Variants of a minibinder against a bacterial arsenic operon regulator

The target was a bacterial arsenic operon regulator.

Target sequence: MDKPTATKVFESLASGIRLDVWRLLVKAGLNGMVAGQLATELDLAPNTLSFHLKAMLHAGLVSVEQEGRFLRYRANIPLMLDLIGYLTEECCQGQPEQCADLRKSAGCCEAVLPPLSTTTEK

Starting sequence of the 90-residue minibinder: SPVLLQRVKDEFIILEGRIGDYVDDNDQDIPQDLEDVFDEFFDDIEQGGKNLQKIFDKVKRVLKKKDPDAYDDVQDQLDKVQDAIDAFLQ

Modelled complex:
């Protein structure tokens, strides 16, 4: 990931509605949610939600799939993992083992955190 | 230039987000006419950007007509989109 891409993601998520959409889609996991479900959960007018969903799509934060007459949206979790990796690369002066306890204390699922080191994969 | 067209797209995505932020912060809804002209601009980008200036002029007119306060709020970003279009067309 590069700085222009990271900036686009942050700008898109700097919205209460778009952040709520993101969190609902993350909670839905690989199934995602159809646009109508999102509108109901967020109590939004359909065209207002549609505008936000398109903004997130254009920023790369979500994907869309047509299922007959419905549009299903999913969170682009690989993009978010790449962003976390970008923000934390070269941490701790290149000694990521010094951050191991910090990662556990953050309360995140370890499966979604970037690897601690390029040399610890063995 | 694919690079300069991508710059137009990126600046317009920022504009889109800022307009969404403005209407949220002010408890407004997005007018259908505005959503439609935004779709038209993205469709033109996907087709190689053959009508960018014409459609962007329409974006500005619709925004100013439907929400002049939002237009004023995002005027700096409107200028950045215009600069990107100018660079692409040169």
């Amino acid at each position: 990931m590069d700085k222009p891409t990271a900036t686009k993601v942050f700008e898109s998520l700097a919205s209460g509605i778009r952040l709520d959409v993101w969190r609902l889609l993350v909670k839905a996991g690989l199934n995602g949610m159809v646009a109508g479900q999102l509108a109901t959960e967020l109590d939004l007018a359909p065209n207002t939600l549609s505008f936000h969903l398109k903004a997130m799509l254009h920023a790369g934060l979500v994907s869309v799939e047509q299922e007959g007459r419905f549009l299903r949206y999913r969170a682009n979790i690989p993009l978010m993992l790449d962003l976390i990796g970008y923000l934390t690369e070269e941490c701790c002066q290149g000694q990521p083992e010094q951050c191991a306890d910090l990662r556990k204390s953050a309360g995140c699922c370890e499966a979604v955190l970037p690897p601690l080191s390029t040399t610890t994969e063995k | 230039s694919p690079v300069l067209l991508q710059r137009v797209k990126d600046e317009f995505i920022i504009l889109e987000g800022r307009i969404g932020d403005y209407v949220d912060d002010n408890d407004q809804d997005i007018p259908q006419d505005l959503e439609d002209v935004f779709d038209e601009f993205f469709d033109d980008i996907e087709q190689g950007g053959k009508n960018l200036q014409k459609i962007f002029d329409k974006v500005k007119r619709v925004l100013k007509k439907k929400d002049p306060d939002a237009y004023d709020d995002v005027q700096d970003q409107l200028d950045k989109v215009q600069d990107a279009i100018d660079a692409f067309l040169q």

All structures and binding changes described here were predicted by a computational model, and none was observed in an experiment.

The first variant carried Asp24Asn, in the binder's first helix, where the aspartate lay against target Ile17 and hydrogen-bonded to target His52. Predicted binding was essentially unchanged, and the starting design remained the parent sequence. Asparagine, which is similar in size but neutral, kept both interactions, suggesting that the negative charge was dispensable.

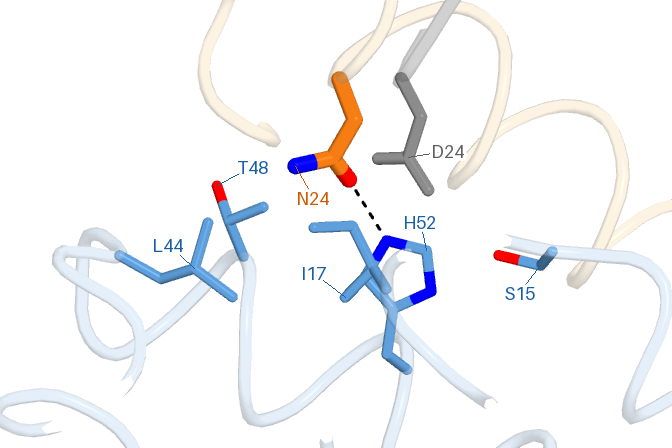
Asp24Asn near target Ile17 and His52, with the old side chain in gray, the new one in orange and target residues in blue. Each close-up shows one of several predicted models, with close polar atoms joined by dashes; only those that persist from model to model count as bonds in the text.

Phe38Tyr added a hydroxyl to a ring in the binder's second helix that rested on target Phe51. The mutation was computed to be strongly unfavorable. The binder could no longer be placed reliably on the target, so no new contacts could be read. One possibility is that this aromatic contact left no room or hydrogen-bonding partner for the hydroxyl.

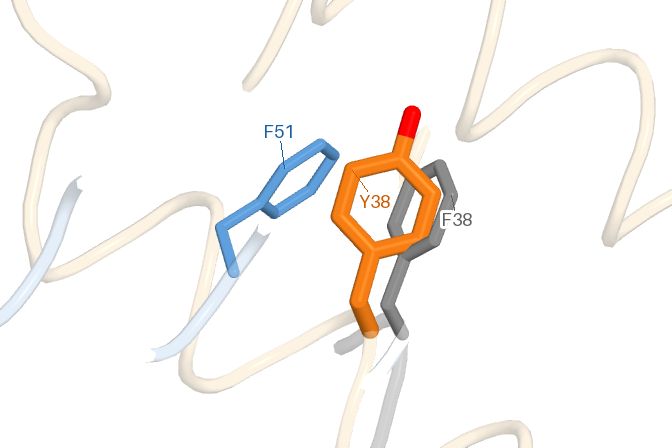
Phe38Tyr beside target Phe51.

Gln32Asn shortened a second-helix side chain that only grazed target Asn47. No appreciable change in affinity was predicted, and the mutation was not kept. Asparagine made the same marginal contact, as might be expected at the edge of an interface, while elsewhere binder Ile13 came against target Lys8.

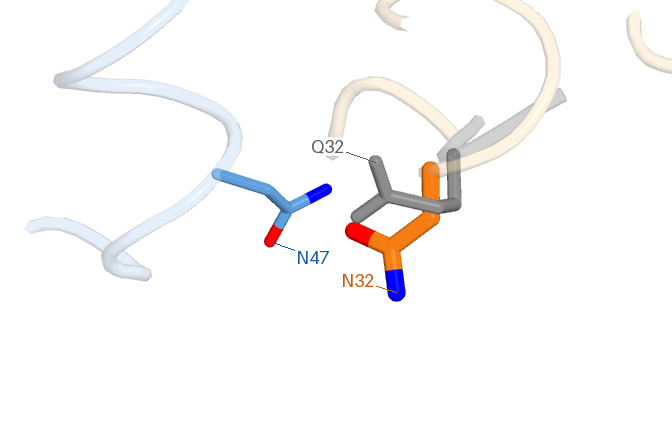
Gln32Asn beside target Asn47.

Glu35Tyr replaced a second-helix glutamate that hydrogen-bonded to target Ser50, touched target Phe51 and formed a salt bridge with target Lys54. This variant was predicted to bind more weakly. Its bound arrangement was too uncertain to interpret, although a neutral tyrosine could not have preserved the salt bridge, which may account for the loss.

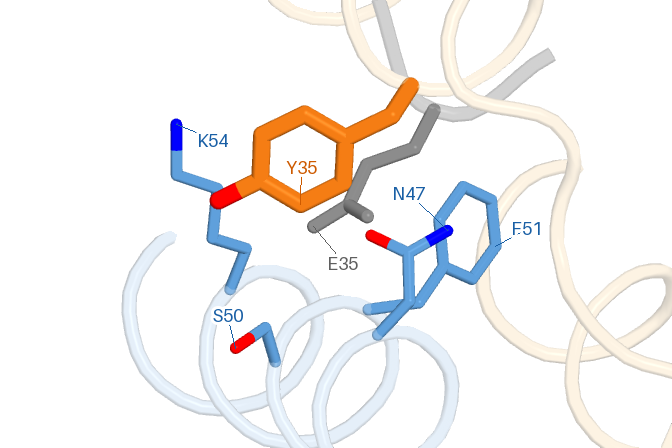
Glu35Tyr with target Ser50, Phe51 and Lys54.

Gln32Thr put a short, branched side chain in place of the binder glutamine that brushed target Asn47. The change was computed to be neutral, and the parent sequence was retained. Threonine had no persistent contact with the target, and binder Ile13 again met target Lys8. The light touch on Asn47 apparently contributed little.

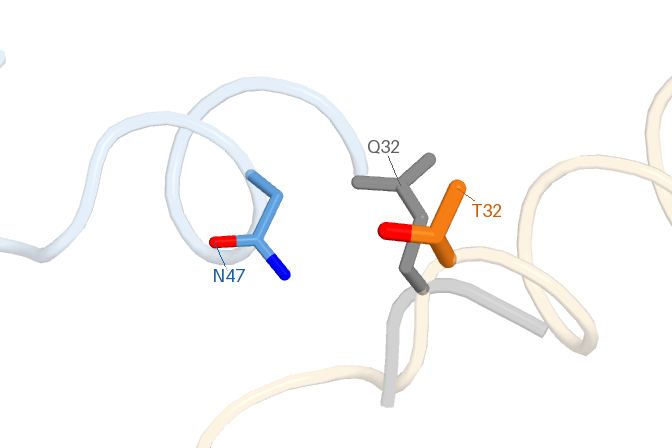
Gln32Thr beside target Asn47.

Ile30Leu altered the loop between the binder's first and second helices. The isoleucine nestled against target Thr48 and Phe51 and made backbone hydrogen bonds with target Asn47 and Thr48. The result was a large predicted loss, with no dependable model of the complex. Since leucine is just as large and also hydrophobic, the branching of isoleucine close to the backbone may have mattered for the fit or for the shape of the loop.

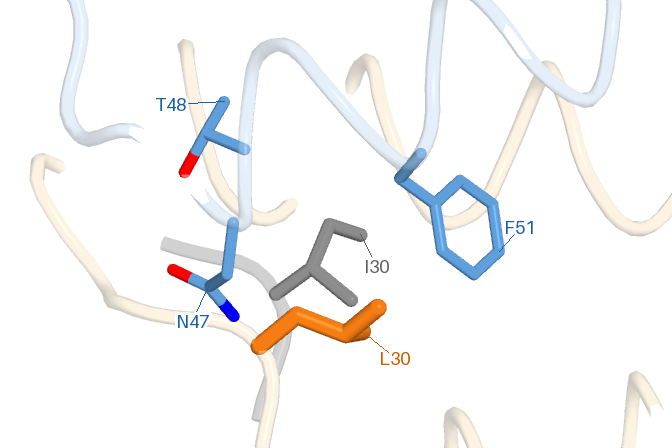
Ile30Leu with target Asn47, Thr48 and Phe51.

Gly17Asn introduced a side chain into the binder's first helix, where glycine had scarcely reached target Arg18. The mutation was expected to enhance affinity greatly, and this variant became the parent sequence. Asn17 settled against Arg18, while binder Ile30 lost its backbone hydrogen bond to target Asn47. The asparagine probably filled a gap with a polar group suited to the neighboring arginine, and replacing a flexible glycine may also have steadied the helix.

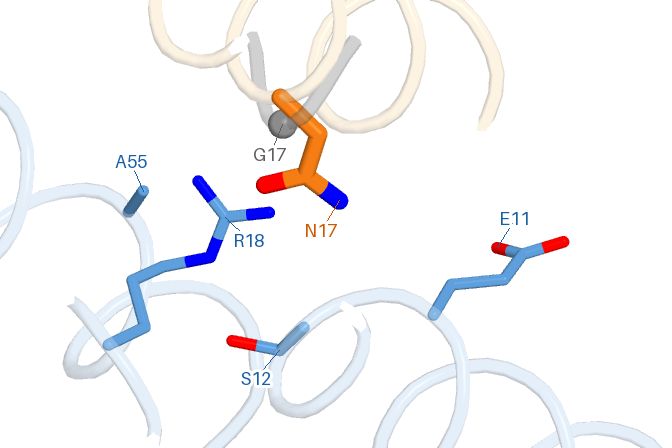
Gly17Asn with target Glu11, Ser12, Arg18 and Ala55.

Glu16Ile changed the adjacent binder residue, which lay on target Phe51 and Ala55 and hydrogen-bonded to target His58. Predicted binding was reduced relative to the new parent. Isoleucine kept the nonpolar contacts but not the hydrogen bond. Binder Ile13 and Phe42 gained contact with target Ala59 and Lys54, respectively, and the loop recovered its bond to target Asn47, but binder Asp29 and Ile30 both let go of target Thr48. A rigid, branched side chain here may have changed how the binder sat.

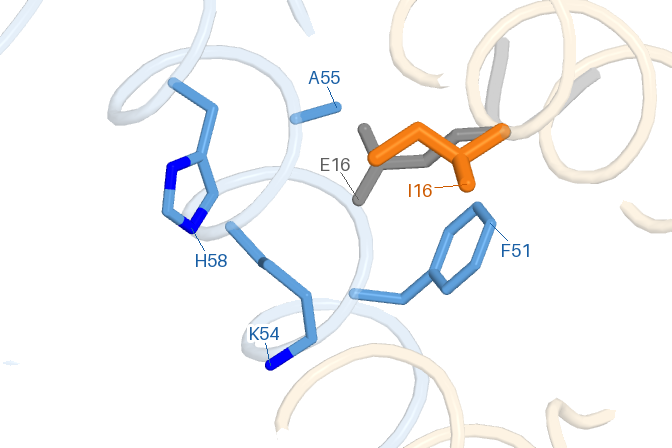
Glu16Ile with target Phe51, Lys54, Ala55 and His58.

Asp24Gln lengthened the binder side chain that touched target Ile17 and hydrogen-bonded to target His52. The variant was predicted to bind much more weakly. Glutamine still reached Ile17, but the bond to His52 was gone. Because asparagine had been tolerated in the earlier parent, the likely cause was the extra methylene, which would carry the amide out of position.

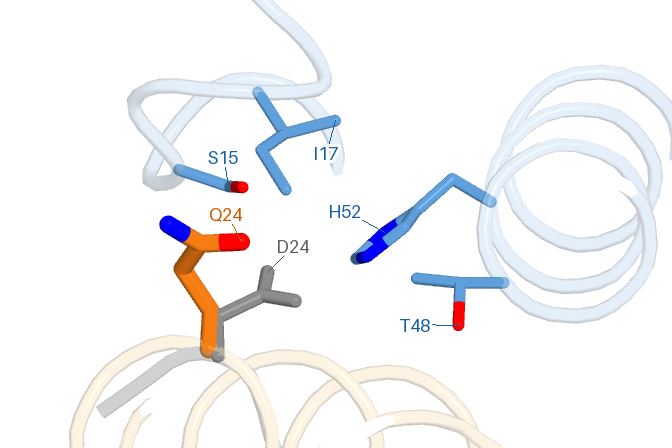
Asp24Gln with target Ser15, Ile17, Thr48 and His52.

Asn17Met exchanged the binder asparagine lying against target Arg18 for a longer, nonpolar residue. This was computed to be unfavorable. Methionine maintained contact with Arg18 and extended to target Glu11 and Ser12, so touching more of the target did not help. Those neighbors are all charged or polar, and they were probably better matched by an amide.

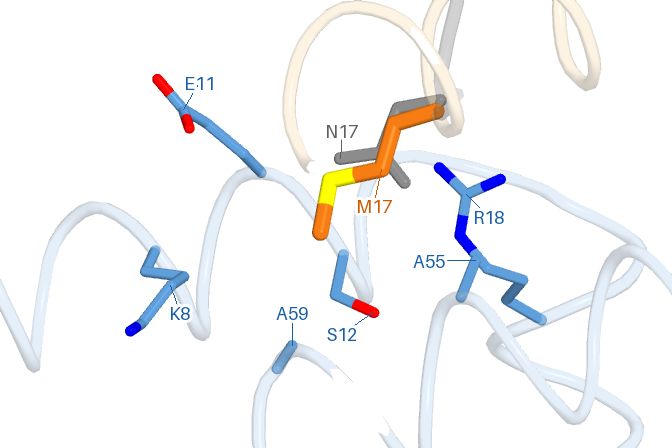
Asn17Met with target Glu11, Ser12 and Arg18.

Gly20Phe placed an aromatic ring in the binder's first helix, at a glycine that made only glancing contact with target Phe51 and His52. Predicted binding was sharply reduced, and the position of the binder became uncertain. The helix may pass so close to the target here that a large side chain cannot fit.

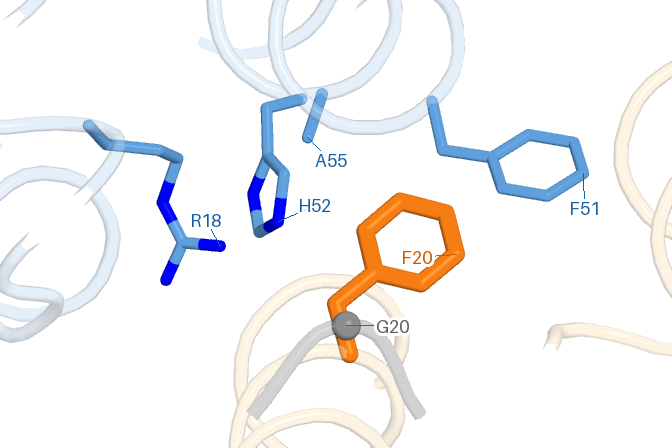
Gly20Phe with target Arg18, Phe51, His52 and Ala55.

Asn17Ile put a branched hydrocarbon where the binder's amide met target Arg18. The mutation was expected to reduce affinity. Isoleucine leaned on target Glu11 and Ser12 and no longer engaged Arg18. As with methionine, a nonpolar side chain seemed less suitable than asparagine for this polar patch.

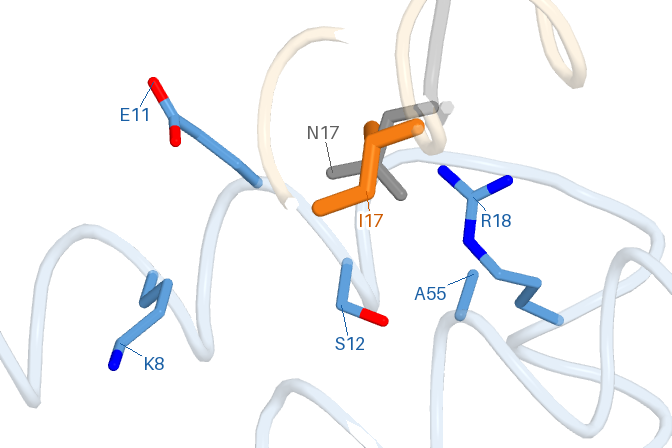
Asn17Ile with target Glu11, Ser12 and Arg18.

Glu35Asp shortened the acidic binder residue that contacted target Ser50, Phe51 and Lys54. Predicted affinity stayed about level, and glutamate was retained. Aspartate preserved the hydrogen bond, the ring contact and the salt bridge, suggesting that the carboxylate mattered more than its reach. Nearby, binder Glu16 and Phe38 came against target Lys54, and Glu16 traded its hydrogen bond with target His58 for one with the backbone of target Ala55.

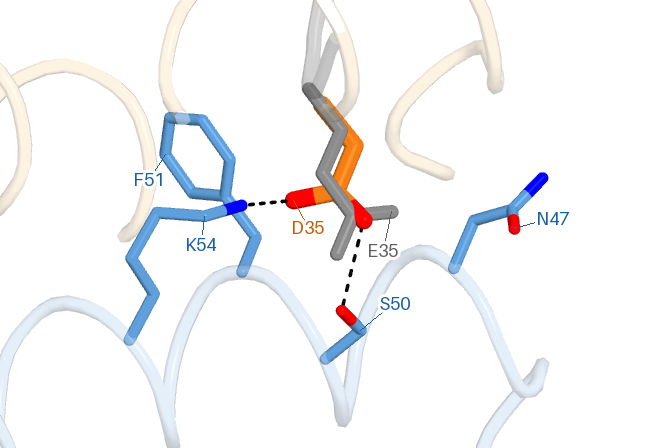
Glu35Asp with target Ser50, Phe51 and Lys54.

Ile14Thr introduced a hydroxyl at a first-helix position where isoleucine only skimmed target Glu11. Predicted binding was improved, and the mutation joined Asn17 in the parent sequence. Threonine hydrogen-bonded to target Lys8 and Glu11, while binder Asp10 exchanged its salt bridge with Lys8 for a backbone hydrogen bond. The gain plausibly came from giving these charged residues a polar partner in place of a poorly packed hydrocarbon.

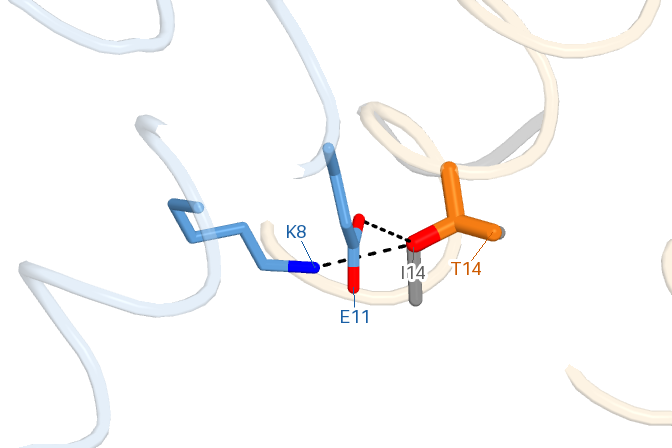
Ile14Thr with target Lys8 and Glu11.

Glu35Arg reversed the charge of the binder residue that paired with target Lys54, hydrogen-bonded to target Ser50 and touched target Phe51. A large loss of affinity was predicted. Arginine still bonded to Ser50, but it brought a positive charge close to Lys54. Repulsion in place of a salt bridge was the likely cause, consistent with the tolerance of aspartate and the smaller penalty for neutral tyrosine.

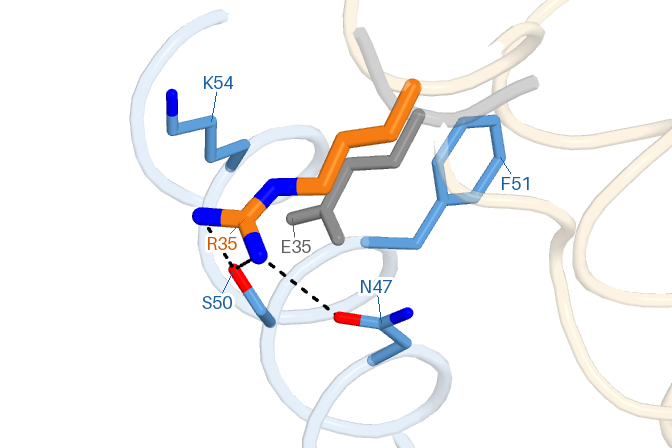
Glu35Arg with target Ser50, Phe51 and Lys54.

Glu16Met substituted a flexible, nonpolar side chain for the binder glutamate that rested on target Phe51 and Ala55 and bonded to target His58. The variant was predicted to bind more tightly and became the parent sequence. Methionine gave up the hydrogen bond but lay across target Phe51, Lys54 and Ala55, and binder Ile13 reached target Ala59. At target Lys8, binder Asp10 regained its salt bridge in place of its other contacts, and binder Thr14 lost its hydrogen bond. Hydrophobicity alone seemed an insufficient explanation, given the result for isoleucine in the previous parent. The longer, unbranched methionine probably followed this surface more easily.

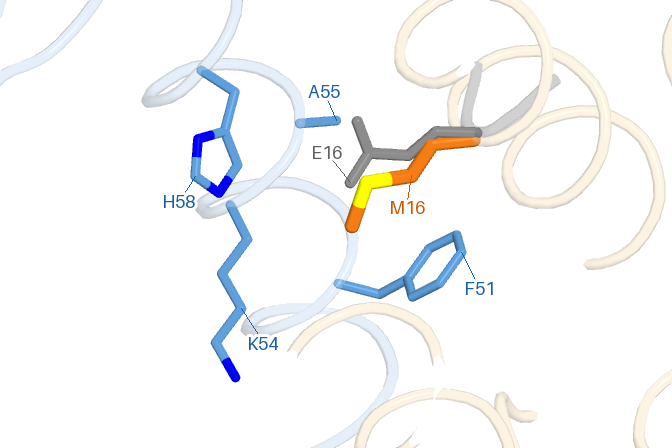
Glu16Met with target Phe51, Lys54, Ala55 and His58.

Phe42Tyr added a hydroxyl to the second-helix ring that leaned on target His58. The computed effect on binding was negligible, and the mutation was not carried forward. Tyrosine kept the same contact, so its hydroxyl presumably had room. At target Lys8, binder Thr14 recovered its hydrogen bond, and binder Asp10 switched from the salt bridge back to packing and a backbone hydrogen bond.

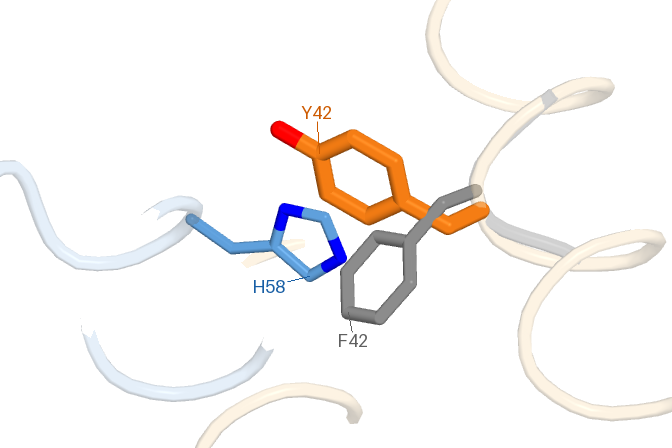
Phe42Tyr beside target His58.

Asn17Glu placed a negative charge at the binder position that lay against target Arg18. This was computed to be highly unfavorable. No salt bridge with the arginine formed. Instead, in an altered binding arrangement, the glutamate touched and hydrogen-bonded to target His52, and binder Thr14 lost its bond to target Glu11. Repulsion from Glu11, which methionine and isoleucine had both reached from this position, may have outweighed any attraction to Arg18.

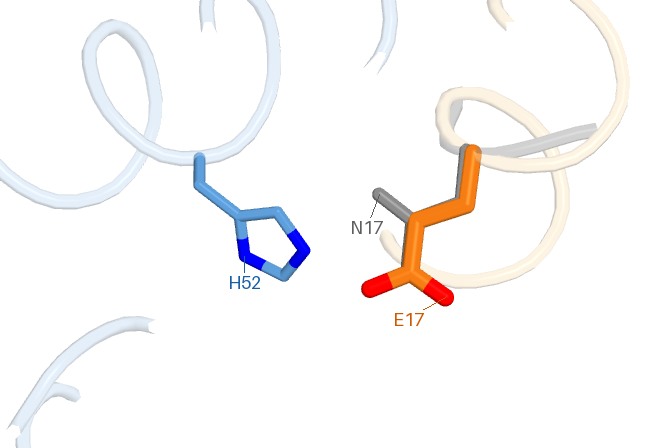
Asn17Glu near target His52, with the parent binder superimposed on the variant's pose.

Thr14Tyr put a large aromatic residue in place of the binder threonine that touched and hydrogen-bonded to target Glu11. Predicted binding was about the same, and threonine stayed. Tyrosine lay along target Lys8 and Glu11 without the hydrogen bond, so broader packing may have compensated for the lost polar interaction.

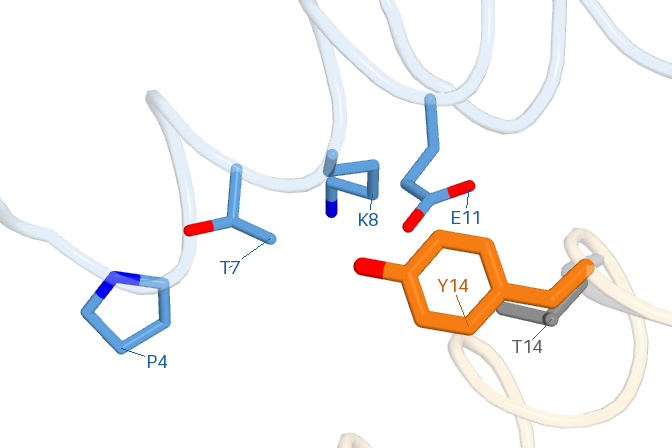
Thr14Tyr with target Pro4, Thr7, Lys8 and Glu11.

The best design combined Ile14Thr, Glu16Met and Gly17Asn. It was predicted to bind far more tightly than the starting design, and its interface was modelled with confidence.

Final sequence: SPVLLQRVKDEFITLMNRIGDYVDDNDQDIPQDLEDVFDEFFDDIEQGGKNLQKIFDKVKRVLKKKDPDAYDDVQDQLDKVQDAIDAFLQ

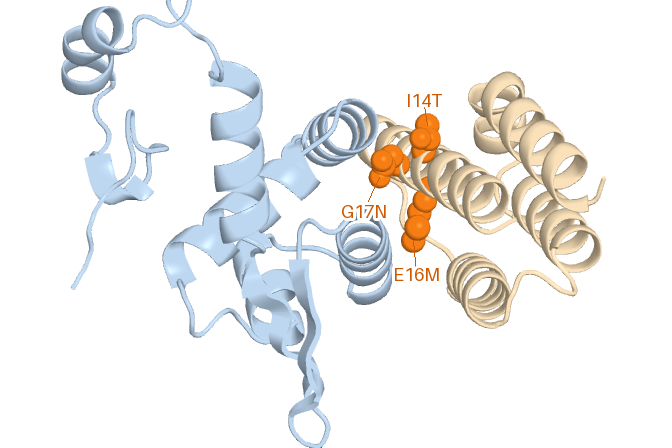
The whole final complex, with the target in pale blue, the binder in pale orange and the side chains that differ from the start as orange spheres.

Overall, the predictions favored a binder that surrounded target Phe51 with closely fitted nonpolar side chains, supplied here by Met16, Ile19, Ile30 and Phe38. Shape appeared important in this cluster: methionine was favored at position 16 where isoleucine was not, and even the conservative changes to leucine at 30 and tyrosine at 38 brought large predicted losses. Binder Ile13 and Phe42 extended the interface over target His58, and position 42 accepted tyrosine.

Around this center, the predictions favored polar residues of suitable length and charge. Binder position 17, beside target Arg18, did best with the small, neutral asparagine. Position 24 took aspartate or asparagine to hydrogen-bond with target His52, and position 35 took either acidic residue to engage target Ser50 and Lys54. Threonine and tyrosine served about equally at position 14, near target Glu11, while position 32 was indifferent to the changes tried. Binder Asp10, Asp21 and Asp39 formed salt bridges with target Lys8, Arg18 and Lys54, respectively, but like Ile13 and Ile19 they were never varied. The predictions argued against a bulky ring at binder position 20, glutamine at 24, tyrosine or a positive charge at 35, and glycine, glutamate or nonpolar side chains at 17.